User: A phenylalanine on this target's surface sits beside a stretch of arginines, so a binder here has to deal with grease and positive charge side by side. The target is a PIN domain-containing protein from a Euryarchaeota archaeon, and the sequence may be one domain of it. The binder is a nanobody. How do they meet at the start?

Target sequence: MPTKAVLDSNVFLFGFERPRSNSHRILEKLAAGELRGVVTDRIVREVIGYLRKYYGKDLAVQFRGYILSTCDLILEADLDVRSDLVFLVGEKDAGALAAARALGLARLVSTDRDFARAPERRTPREFLVELREKPAPSDE
Starting nanobody: DVQLVESGGGLVQPGGSLRLSCAASESISDFAVMAWYRQGPGEQRELVAVINSIIPDLYADSVKGRFTISRDNAKNMVYLLMSNLRPEDTAVYYCNRNKGEPWGQGTQVTVSS

Predicted starting complex, target first:
Amino acid sequence: MPTKAVLDSNVFLFGFERPRSNSHRILEKLAAGELRGVVTDRIVREVIGYLRKYYGKDLAVQFRGYILSTCDLILEADLDVRSDLVFLVGEKDAGALAAARALGLARLVSTDRDFARAPERRTPREFLVELREKPAPSDE
Amino acid sequence: DVQLVESGGGLVQPGGSLRLSCAASESISDFAVMAWYRQGPGEQRELVAVINSIIPDLYADSVKGRFTISRDNAKNMVYLLMSNLRPEDTAVYYCNRNKGEPWGQGTQVTVSS
């Protein structure tokens, strides 16, 4: 059974844009079926909005297909995004943390320091080390 | 700033082939995305093909099955192999990462009998 973790939008964006990053290695594991991601609808919108703006609609649509084939989608409307989570990590990030907790997932992968106060948070580098993988030289 | 220089355009008959080249001024090994665009007379620039490292190469519907994007990291080159060319493929072709870089001069492809 593949490892399952919530993946923040910056993992997809760094991984897409930087082929020698730790985030990229995570995206390769998703493509290989060695990892199963969990994303919220907000995470999908953020990734796709960025890609549409900088790379155009067709690429954004194809990358959405990649996300939806490799990740489970959780709608924030279906989550109890409690005010204590909003206070802990901020309004835009609370949904991802709520998804991790609702699914009992130990790990939320993000390069964003706003998640540093959440015990579930792993950087891409930390996550790869926990999977017993050799991380890339990059800092993330 | 990376500089991208397009070449390989020309005049070709319908059904013909051309290979466009994009020479980069620095290593492309770290470029996750390289893309070809084209702009016909009086038209907006449109995406033609994208090569990247995670998802399958993407092509505009109008060129699927006829065009192939590829890269050679050792030579710092990106290519667009165009086959079975049609008059509607007539345009100036540009390569770019679409990350705020200035557009190059492009290379003209003209498909005419």
């Amino acid at each position: 059974m593949p490892t399952k973790a919530v993946l923040d939008s910056n993992v997809f964006l760094f991984g897409f844009e930087r082929p020698r990053s730790n985030s990229h290695r995570i995206l390769e594991k998703l493509a290989a079926g060695e990892l199963r991601g969990v994303v919220t609808d907000r995470i999908v919108r953020e990734v796709i909005g960025y890609l549409r703006k900088y790379y155009g609609k067709d690429l954004a649509v194809q990358f959405r297909g990649y996300i939806l084939s490799t990740c489970d989608l959780i709608l924030e409307a279906d989550l109890d995004v409690r005010s204590d989570l909003v206070f802990l990590v901020g309004e835009k990030d609370a949904g991802a943390l709520a998804a991790a907790r609702a699914l009992g997932l130990a790990r939320l992968v993000s390069t964003d320091r706003d998640f540093a106060r959440a015990p579930e948070r792993r950087t891409p580098r930390e996550f790869l080390v926990e999977l017993r993988e050799k991380p890339a030289p990059s800092d993330e | 700033d990376v500089q991208l220089v397009e070449s390989g355009g020309g005049l070709v008959q319908p059904g013909g082939s051309l290979r466009l080249s994009c020479a980069a001024s620095e290593s492309i090994s770290d470029f996750a995305v390289m893309a070809w665009y084209r702009q016909g007379p009086g038209e907006q620039r449109e995406l033609v093909a994208v090569i990247n490292s995670i998802i399958p190469d993407l092509y505009a519907d109008s060129v699927k099955g006829r065009f192939t994007i590829s890269r050679d990291n050792a030579k710092n080159m990106v290519y667009l192999l165009m086959s079975n060319l049609r008059p509607e493929d007539t345009a100036v072709y540009y390569c770019n990462r679409n990350k705020g870089e200035p557009w190059g001069q492009g290379t003209q492809v003209t498909v005419s009998s």

Model: That phenylalanine is the target's Phe16, with Arg18 and Arg20 close by. The contacts and rankings here are all a structure prediction model's view of the interface, not lab results. Residues are numbered sequentially along each chain, not by an antibody scheme.

In the starting model, the binder's first loop (CDR1) places Asp30 in a salt bridge with target Arg20, and Val33 against Phe16 and Tyr55. The second loop (CDR2) lays Ile54 and Ile55 over a greasy patch that includes Leu27, Phe63 and Tyr66. In the third (CDR3), Lys99 pairs with target Glu17.

User: Start with the second loop, then. What does Asn52→Thr do?

Model: Asn52 rests against target Phe16. With threonine there, the mutant ranks better than the starting design, so it becomes the reference. Thr52 keeps the Phe16 contact, while neighboring Ser53 gains one to Pro19 and Ala32 one to Phe16. The backbone hydrogen bond from Pro56 to Gln62 disappears, so the gain isn't free. A likely reason is that threonine is less polar than asparagine and suits an aromatic neighbor better.

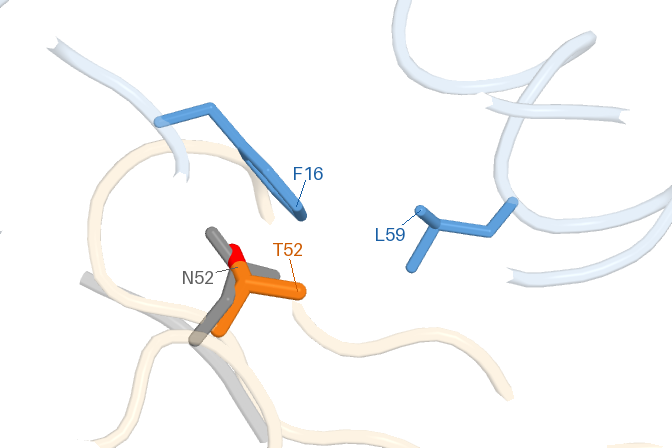
Close-up of Asn52→Thr, with the old side chain in gray, the new one in orange and target residues Phe16 and Leu59 in blue. In every panel, a dashed line is a polar contact in that particular model; a bond that most other predictions lack is treated as absent in the text.

User: On that Thr52 reference, what about Phe31→Ile in the first loop?

Model: Phe31 sits at the rim, making only marginal contact with target Pro19. The mutant scores level with the reference, which stays as it is. Ile31 has the same slight brush with Pro19. Swapping one greasy side chain for another probably matters little where the target is hardly touched.

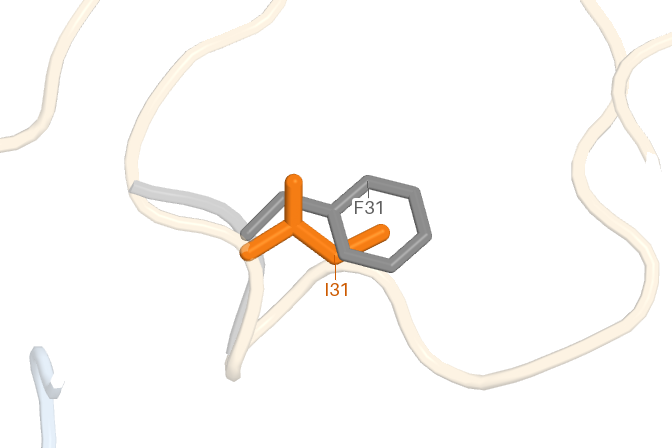
Close-up of Phe31→Ile, where no target residue is close enough to be drawn.

User: Back to position 52. Would Thr52→Ile give Phe16 a greasier partner?

Model: Thr52 already lies against Phe16. The isoleucine mutant ranks far below the reference, which keeps its threonine. The model can't settle on a trustworthy placement of the binder, so there are no new contacts to read. Perhaps the spot doesn't tolerate a larger, fully greasy side chain, though that is only an inference.

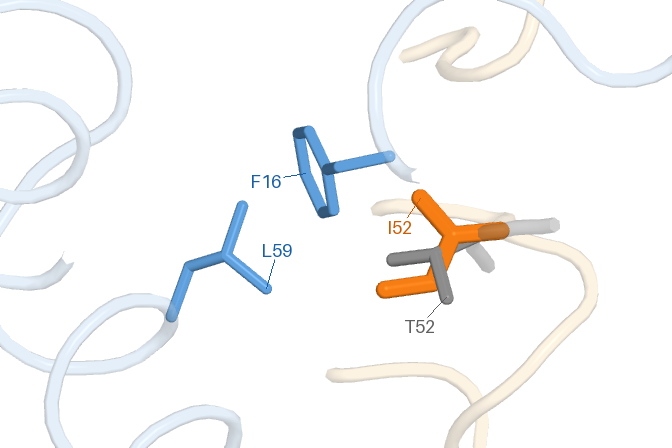
Close-up of Thr52→Ile, with target residues Phe16 and Leu59.

User: Methionine is more flexible. Does Thr52→Met fare differently?

Model: The side chain being replaced is the same threonine, touching Phe16. This mutant, too, is strongly disfavored by the calculation, and the reference is unchanged. Again no reliable arrangement of the two proteins emerges. Methionine shares isoleucine's greater size and lack of a hydroxyl, so the same tentative explanation covers both.

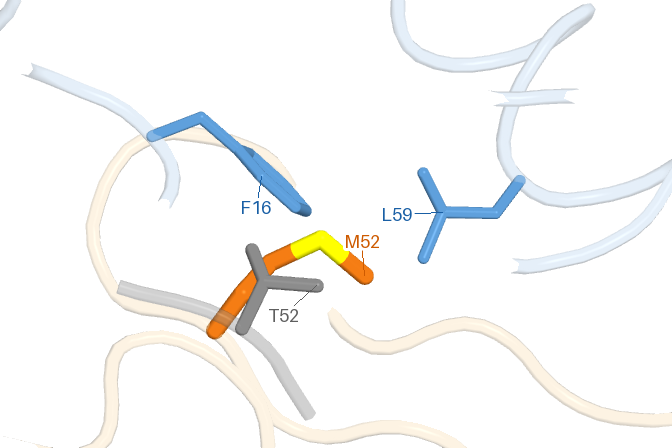
Close-up of Thr52→Met, with target residues Phe16 and Leu59.

User: Move along the loop to Ile55→Leu. What is Ile55 doing in the reference?

Model: It contacts target Leu59, Gln62, Phe63 and Tyr66. The leucine mutant is a better predicted binder and becomes the new reference, now with Thr52 and Leu55. Leu55 keeps Gln62, Phe63 and Tyr66 but gives up Leu59, and Pro56's backbone regains its hydrogen bond to Gln62. Isoleucine and leucine are equally greasy and differ only in shape, so the regained bond may be part of the benefit.

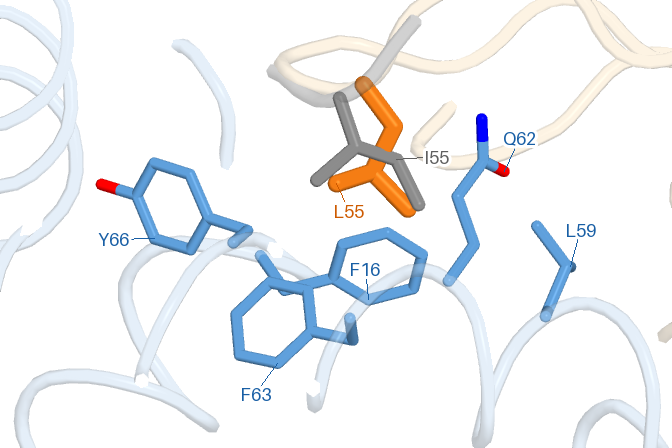
Close-up of Ile55→Leu, with target residues Phe16, Leu59, Gln62, Phe63 and Tyr66.

User: Gln62 is polar. Could Leu55→Asn make use of that?

Model: Leu55 touches Gln62, but also the aromatic rings of Phe63 and Tyr66. The asparagine mutant ranks much worse, and Leu55 stays. Asn55 still reaches Gln62 and Phe63 but loses Tyr66, and no hydrogen bond to Gln62 appears. A polar side chain probably pays for leaving water here without getting enough back.

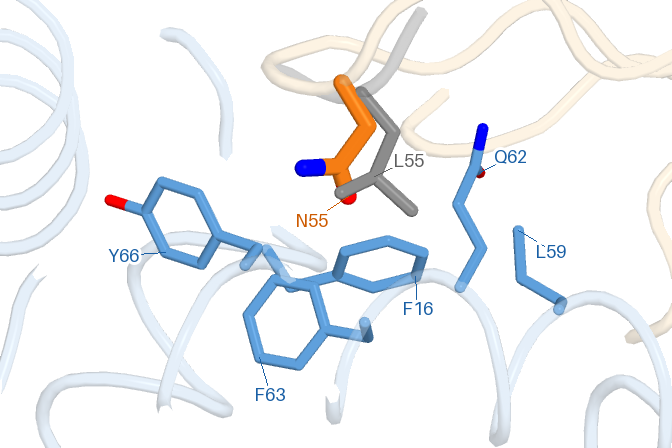
Close-up of Leu55→Asn, with target residues Phe16, Leu59, Gln62, Phe63 and Tyr66.

User: Now two changes together: Leu55→Met and Pro56→Val.

Model: Leu55 covers Gln62, Phe63 and Tyr66, while Pro56 offers its backbone to Gln62. The double mutant scores below the reference, so neither change is kept. Met55 picks up Leu59 but drops Tyr66, and Val56 keeps the backbone hydrogen bond. Losing Tyr66 may hurt, but with both changes made at once, the blame can't be assigned to either.

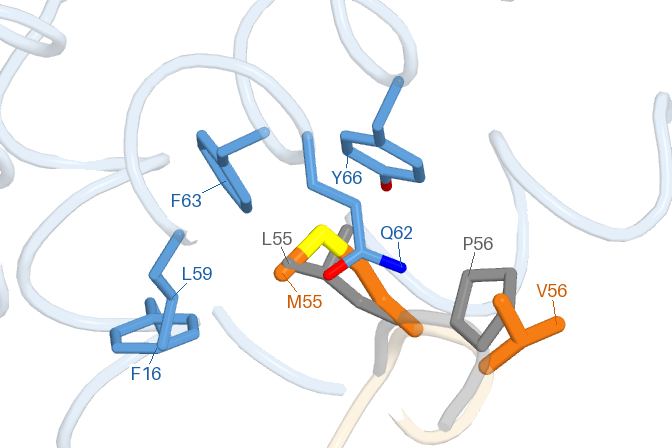
Close-up of Leu55→Met with Pro56→Val, with target residues Phe16, Leu59, Gln62, Phe63 and Tyr66.

User: Another pair, in the first loop: Ala32→Gly and Val33→Ile.

Model: Ala32 rests on target Phe16 and Glu17, and Val33 on Phe16 and Tyr55. The calculation favors this mutant, and both changes join the reference. Gly32 now forms a backbone-to-backbone hydrogen bond with Glu17, and Ile33 holds the same two contacts as valine did. Nearby, Asp30 shifts its salt bridge from Arg20 to Arg18 and makes a side-chain hydrogen bond to Arg20's backbone. The new polar contacts are a plausible source of the gain, but the pair doesn't show which change earns it.

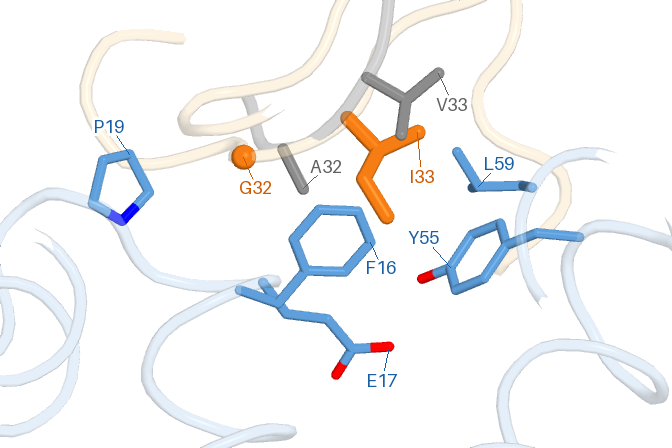
Close-up of Ala32→Gly with Val33→Ile, with target residues Phe16, Glu17, Pro19, Tyr55 and Leu59.

User: Leucine replaced isoleucine at 55. What about Ile54→Leu next door?

Model: Ile54 is buried among target Phe16, His24, Leu27, Glu28 and Tyr66. The mutant ranks higher, and Leu54 enters the reference. It keeps all of those contacts except Glu28. Ile33 gains Leu59, while Ser53 loses a side-chain hydrogen bond to Phe16's backbone. With gains and losses this mixed, the contacts don't clearly explain the improvement.

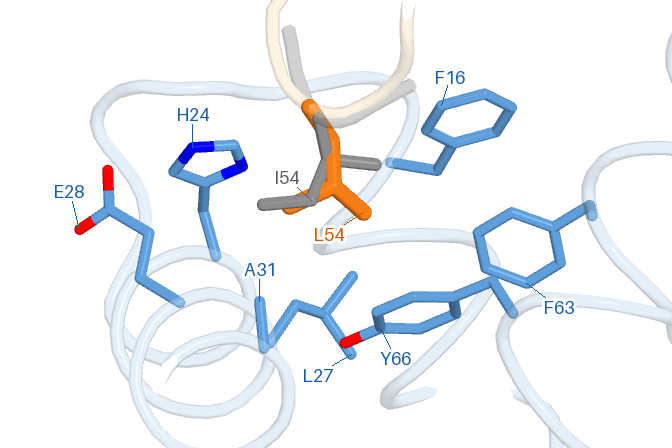
Close-up of Ile54→Leu, with target residues Phe16, His24, Leu27, Glu28, Ala31, Phe63 and Tyr66.

User: Try the charged end of the site: Asp30→Leu.

Model: In the reference, Asp30 has a salt bridge with target Arg18, a hydrogen bond to Arg20's backbone, and contact with both arginines. The leucine mutant is a poorer predicted binder, so the aspartate remains. Leu30 merely rests against Arg20. Leucine has no charge to offer an arginine, which probably accounts for the drop.

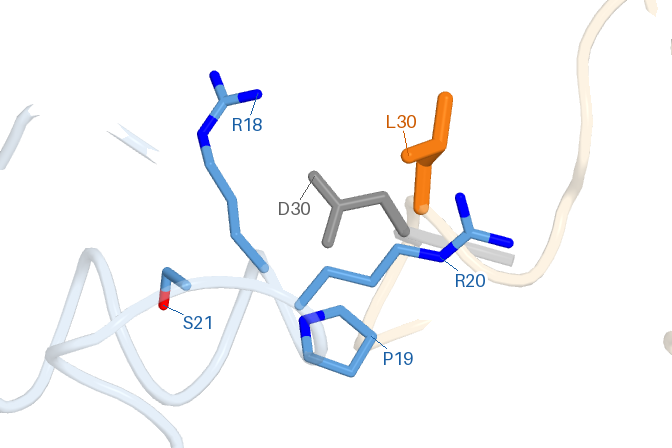
Close-up of Asp30→Leu, with target residues Arg18, Pro19, Arg20 and Ser21.

User: And Gly32→Pro, two residues on?

Model: Gly32 contributes the backbone hydrogen bond with Glu17. With proline, the mutant ranks worse, and glycine stays. Pro32 touches Phe16 and Glu17, but that hydrogen bond is gone, and Asp30 swings back from Arg18 to a salt bridge with Arg20. Proline is a poorer backbone hydrogen-bonding partner than glycine, which likely contributes.

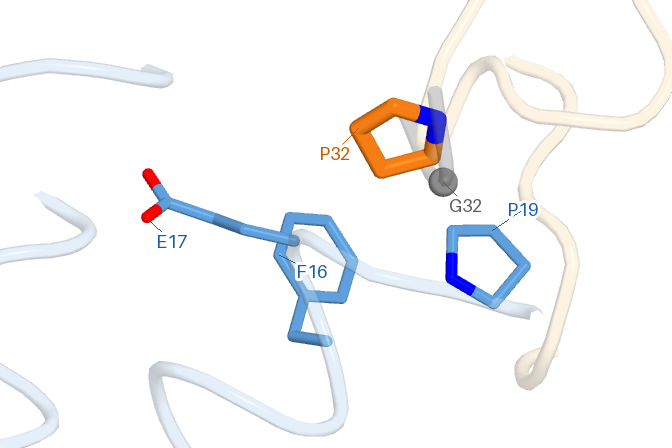
Close-up of Gly32→Pro, with target residues Phe16, Glu17 and Pro19.

User: Ser53→Thr is a smaller step. What happens there?

Model: Ser53 contacts target Pro19 and little else. The ranking hardly moves, and the reference keeps its serine. Thr53 makes the same Pro19 contact. The two side chains are close in size and both carry a hydroxyl, so a neutral result is unsurprising.

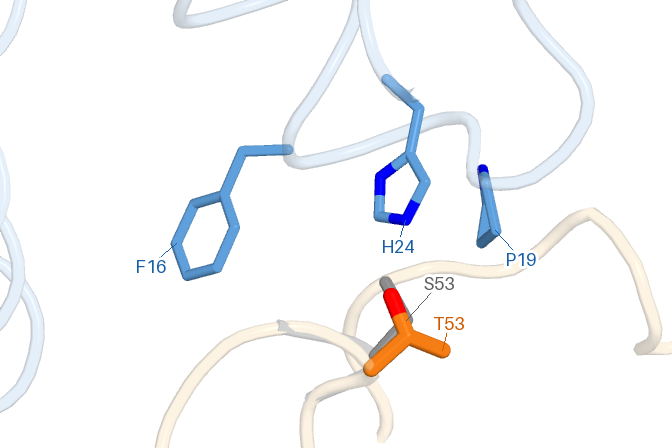
Close-up of Ser53→Thr, with target residues Phe16, Pro19 and His24.

User: Glu28 is near position 54. Could Leu54→Arg pair with it?

Model: Leu54 sits against Phe16, His24, Leu27 and Tyr66, a mostly greasy set. The arginine mutant falls far below the reference, which holds on to Leu54. No dependable placement of the binder comes out, so a pairing with Glu28 can't be claimed. Burying a positive charge among these side chains is probably too costly.

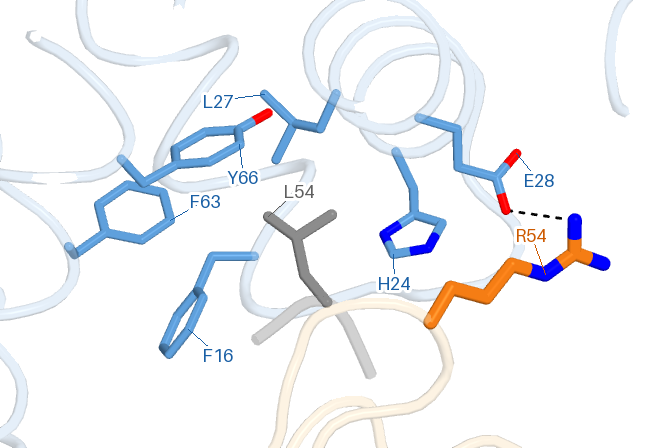
Close-up of Leu54→Arg, with target residues Phe16, His24, Leu27, Glu28, Phe63 and Tyr66.

User: Then an uncharged, larger option at the same place: Leu54→Phe.

Model: The leucine it replaces has those same four contacts. The phenylalanine mutant scores below the reference, so Leu54 stays. Phe54 keeps all four and adds Phe63, yet Ile33 loses Leu59 and Leu55 loses Tyr66. The bulkier ring may be crowding its neighbors' contacts.

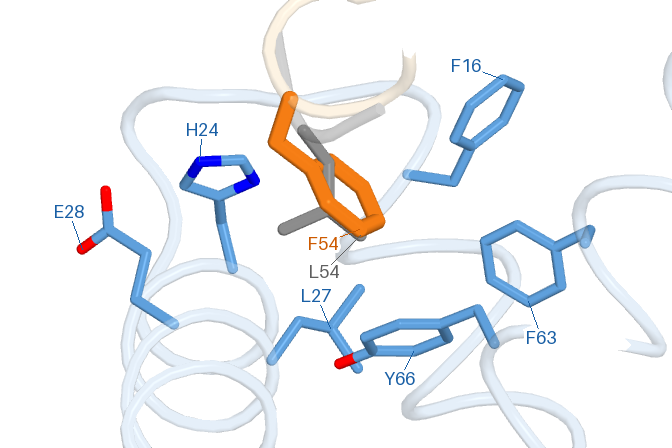
Close-up of Leu54→Phe, with target residues Phe16, His24, Leu27, Glu28, Phe63 and Tyr66.

User: The surroundings have changed since Thr52→Ile was first examined. Does it behave differently on the present reference?

Model: Thr52 still lies against Phe16. The mutant again ranks far worse, and threonine is kept. This time the contacts can be read: Ile52 leaves Phe16 for Leu59, Ser53 loses Pro19, and Leu54 trades Tyr66 for Glu28. The extra greasy bulk seems to disturb the loop's fit even with improved neighbors.

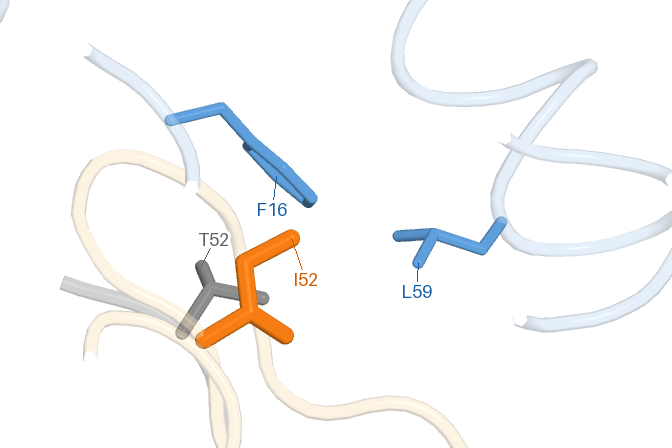
Close-up of Thr52→Ile on the later reference, with target residues Phe16 and Leu59.

User: And Ile33→Gly, which removes the side chain altogether?

Model: Ile33 touches Phe16, Tyr55 and Leu59. Without it, the mutant is heavily disfavored, and Ile33 remains. Gly33 has no lasting contact with the target, and Asp30 again gives up Arg18 for Arg20. The lost greasy contact is the likeliest cause.

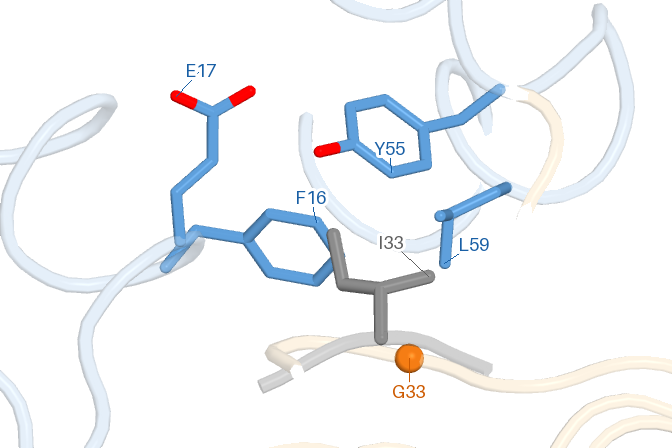
Close-up of Ile33→Gly, with target residues Phe16, Glu17, Tyr55 and Leu59.

User: Which design stands at the end?

Model: The last reference, carrying Gly32, Ile33, Thr52, Leu54 and Leu55, is the best overall. It ranks far above the starting design, and its interface is predicted with confidence, though whether it really binds is unknown.

Final nanobody: DVQLVESGGGLVQPGGSLRLSCAASESISDFGIMAWYRQGPGEQRELVAVITSLLPDLYADSVKGRFTISRDNAKNMVYLLMSNLRPEDTAVYYCNRNKGEPWGQGTQVTVSS

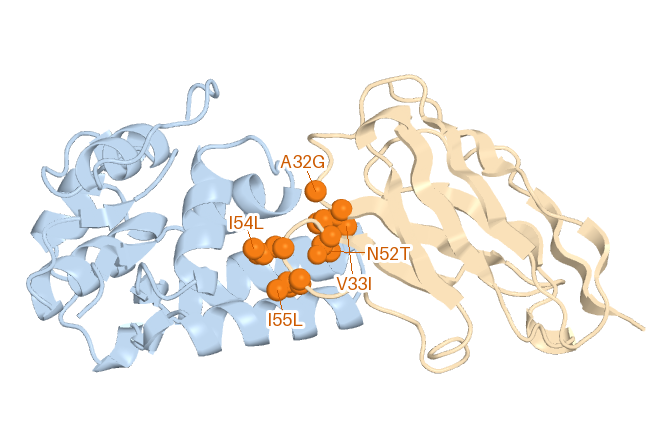
The whole final complex, with the target in pale blue, the binder in pale orange and the side chains that differ from the start as orange spheres.

User: So what does this target want from a binder?

Model: The predictions favor a greasy core with polar contacts at its edge. Binder positions 54 and 55 carry much of that core, against Phe16, Leu27, Phe63 and Tyr66. Both do best with leucine: isoleucine ranks lower at each, arginine fails at 54 and asparagine at 55, and phenylalanine is too much at 54. Methionine at 55 also looks poorer, but it was only seen alongside Val56.

Position 33 needs a greasy side chain for Phe16 and Tyr55, since glycine there is very costly. Isoleucine's edge over valine is less certain, because it arrived together with Gly32. At 32, glycine is favored over proline, while its advantage over alanine carries the same doubt.

Position 52 wants something small with some polarity. Threonine beats asparagine, and the larger, greasy isoleucine and methionine both fail. Position 30 calls for a negative charge facing Arg18 and Arg20, and leucine is a poor substitute. Lys99 faces Glu17 in the final model, a sensible match of charges, though no alternative was examined. Positions 31 and 53 tolerate the one swap seen at each, so they offer less to gain.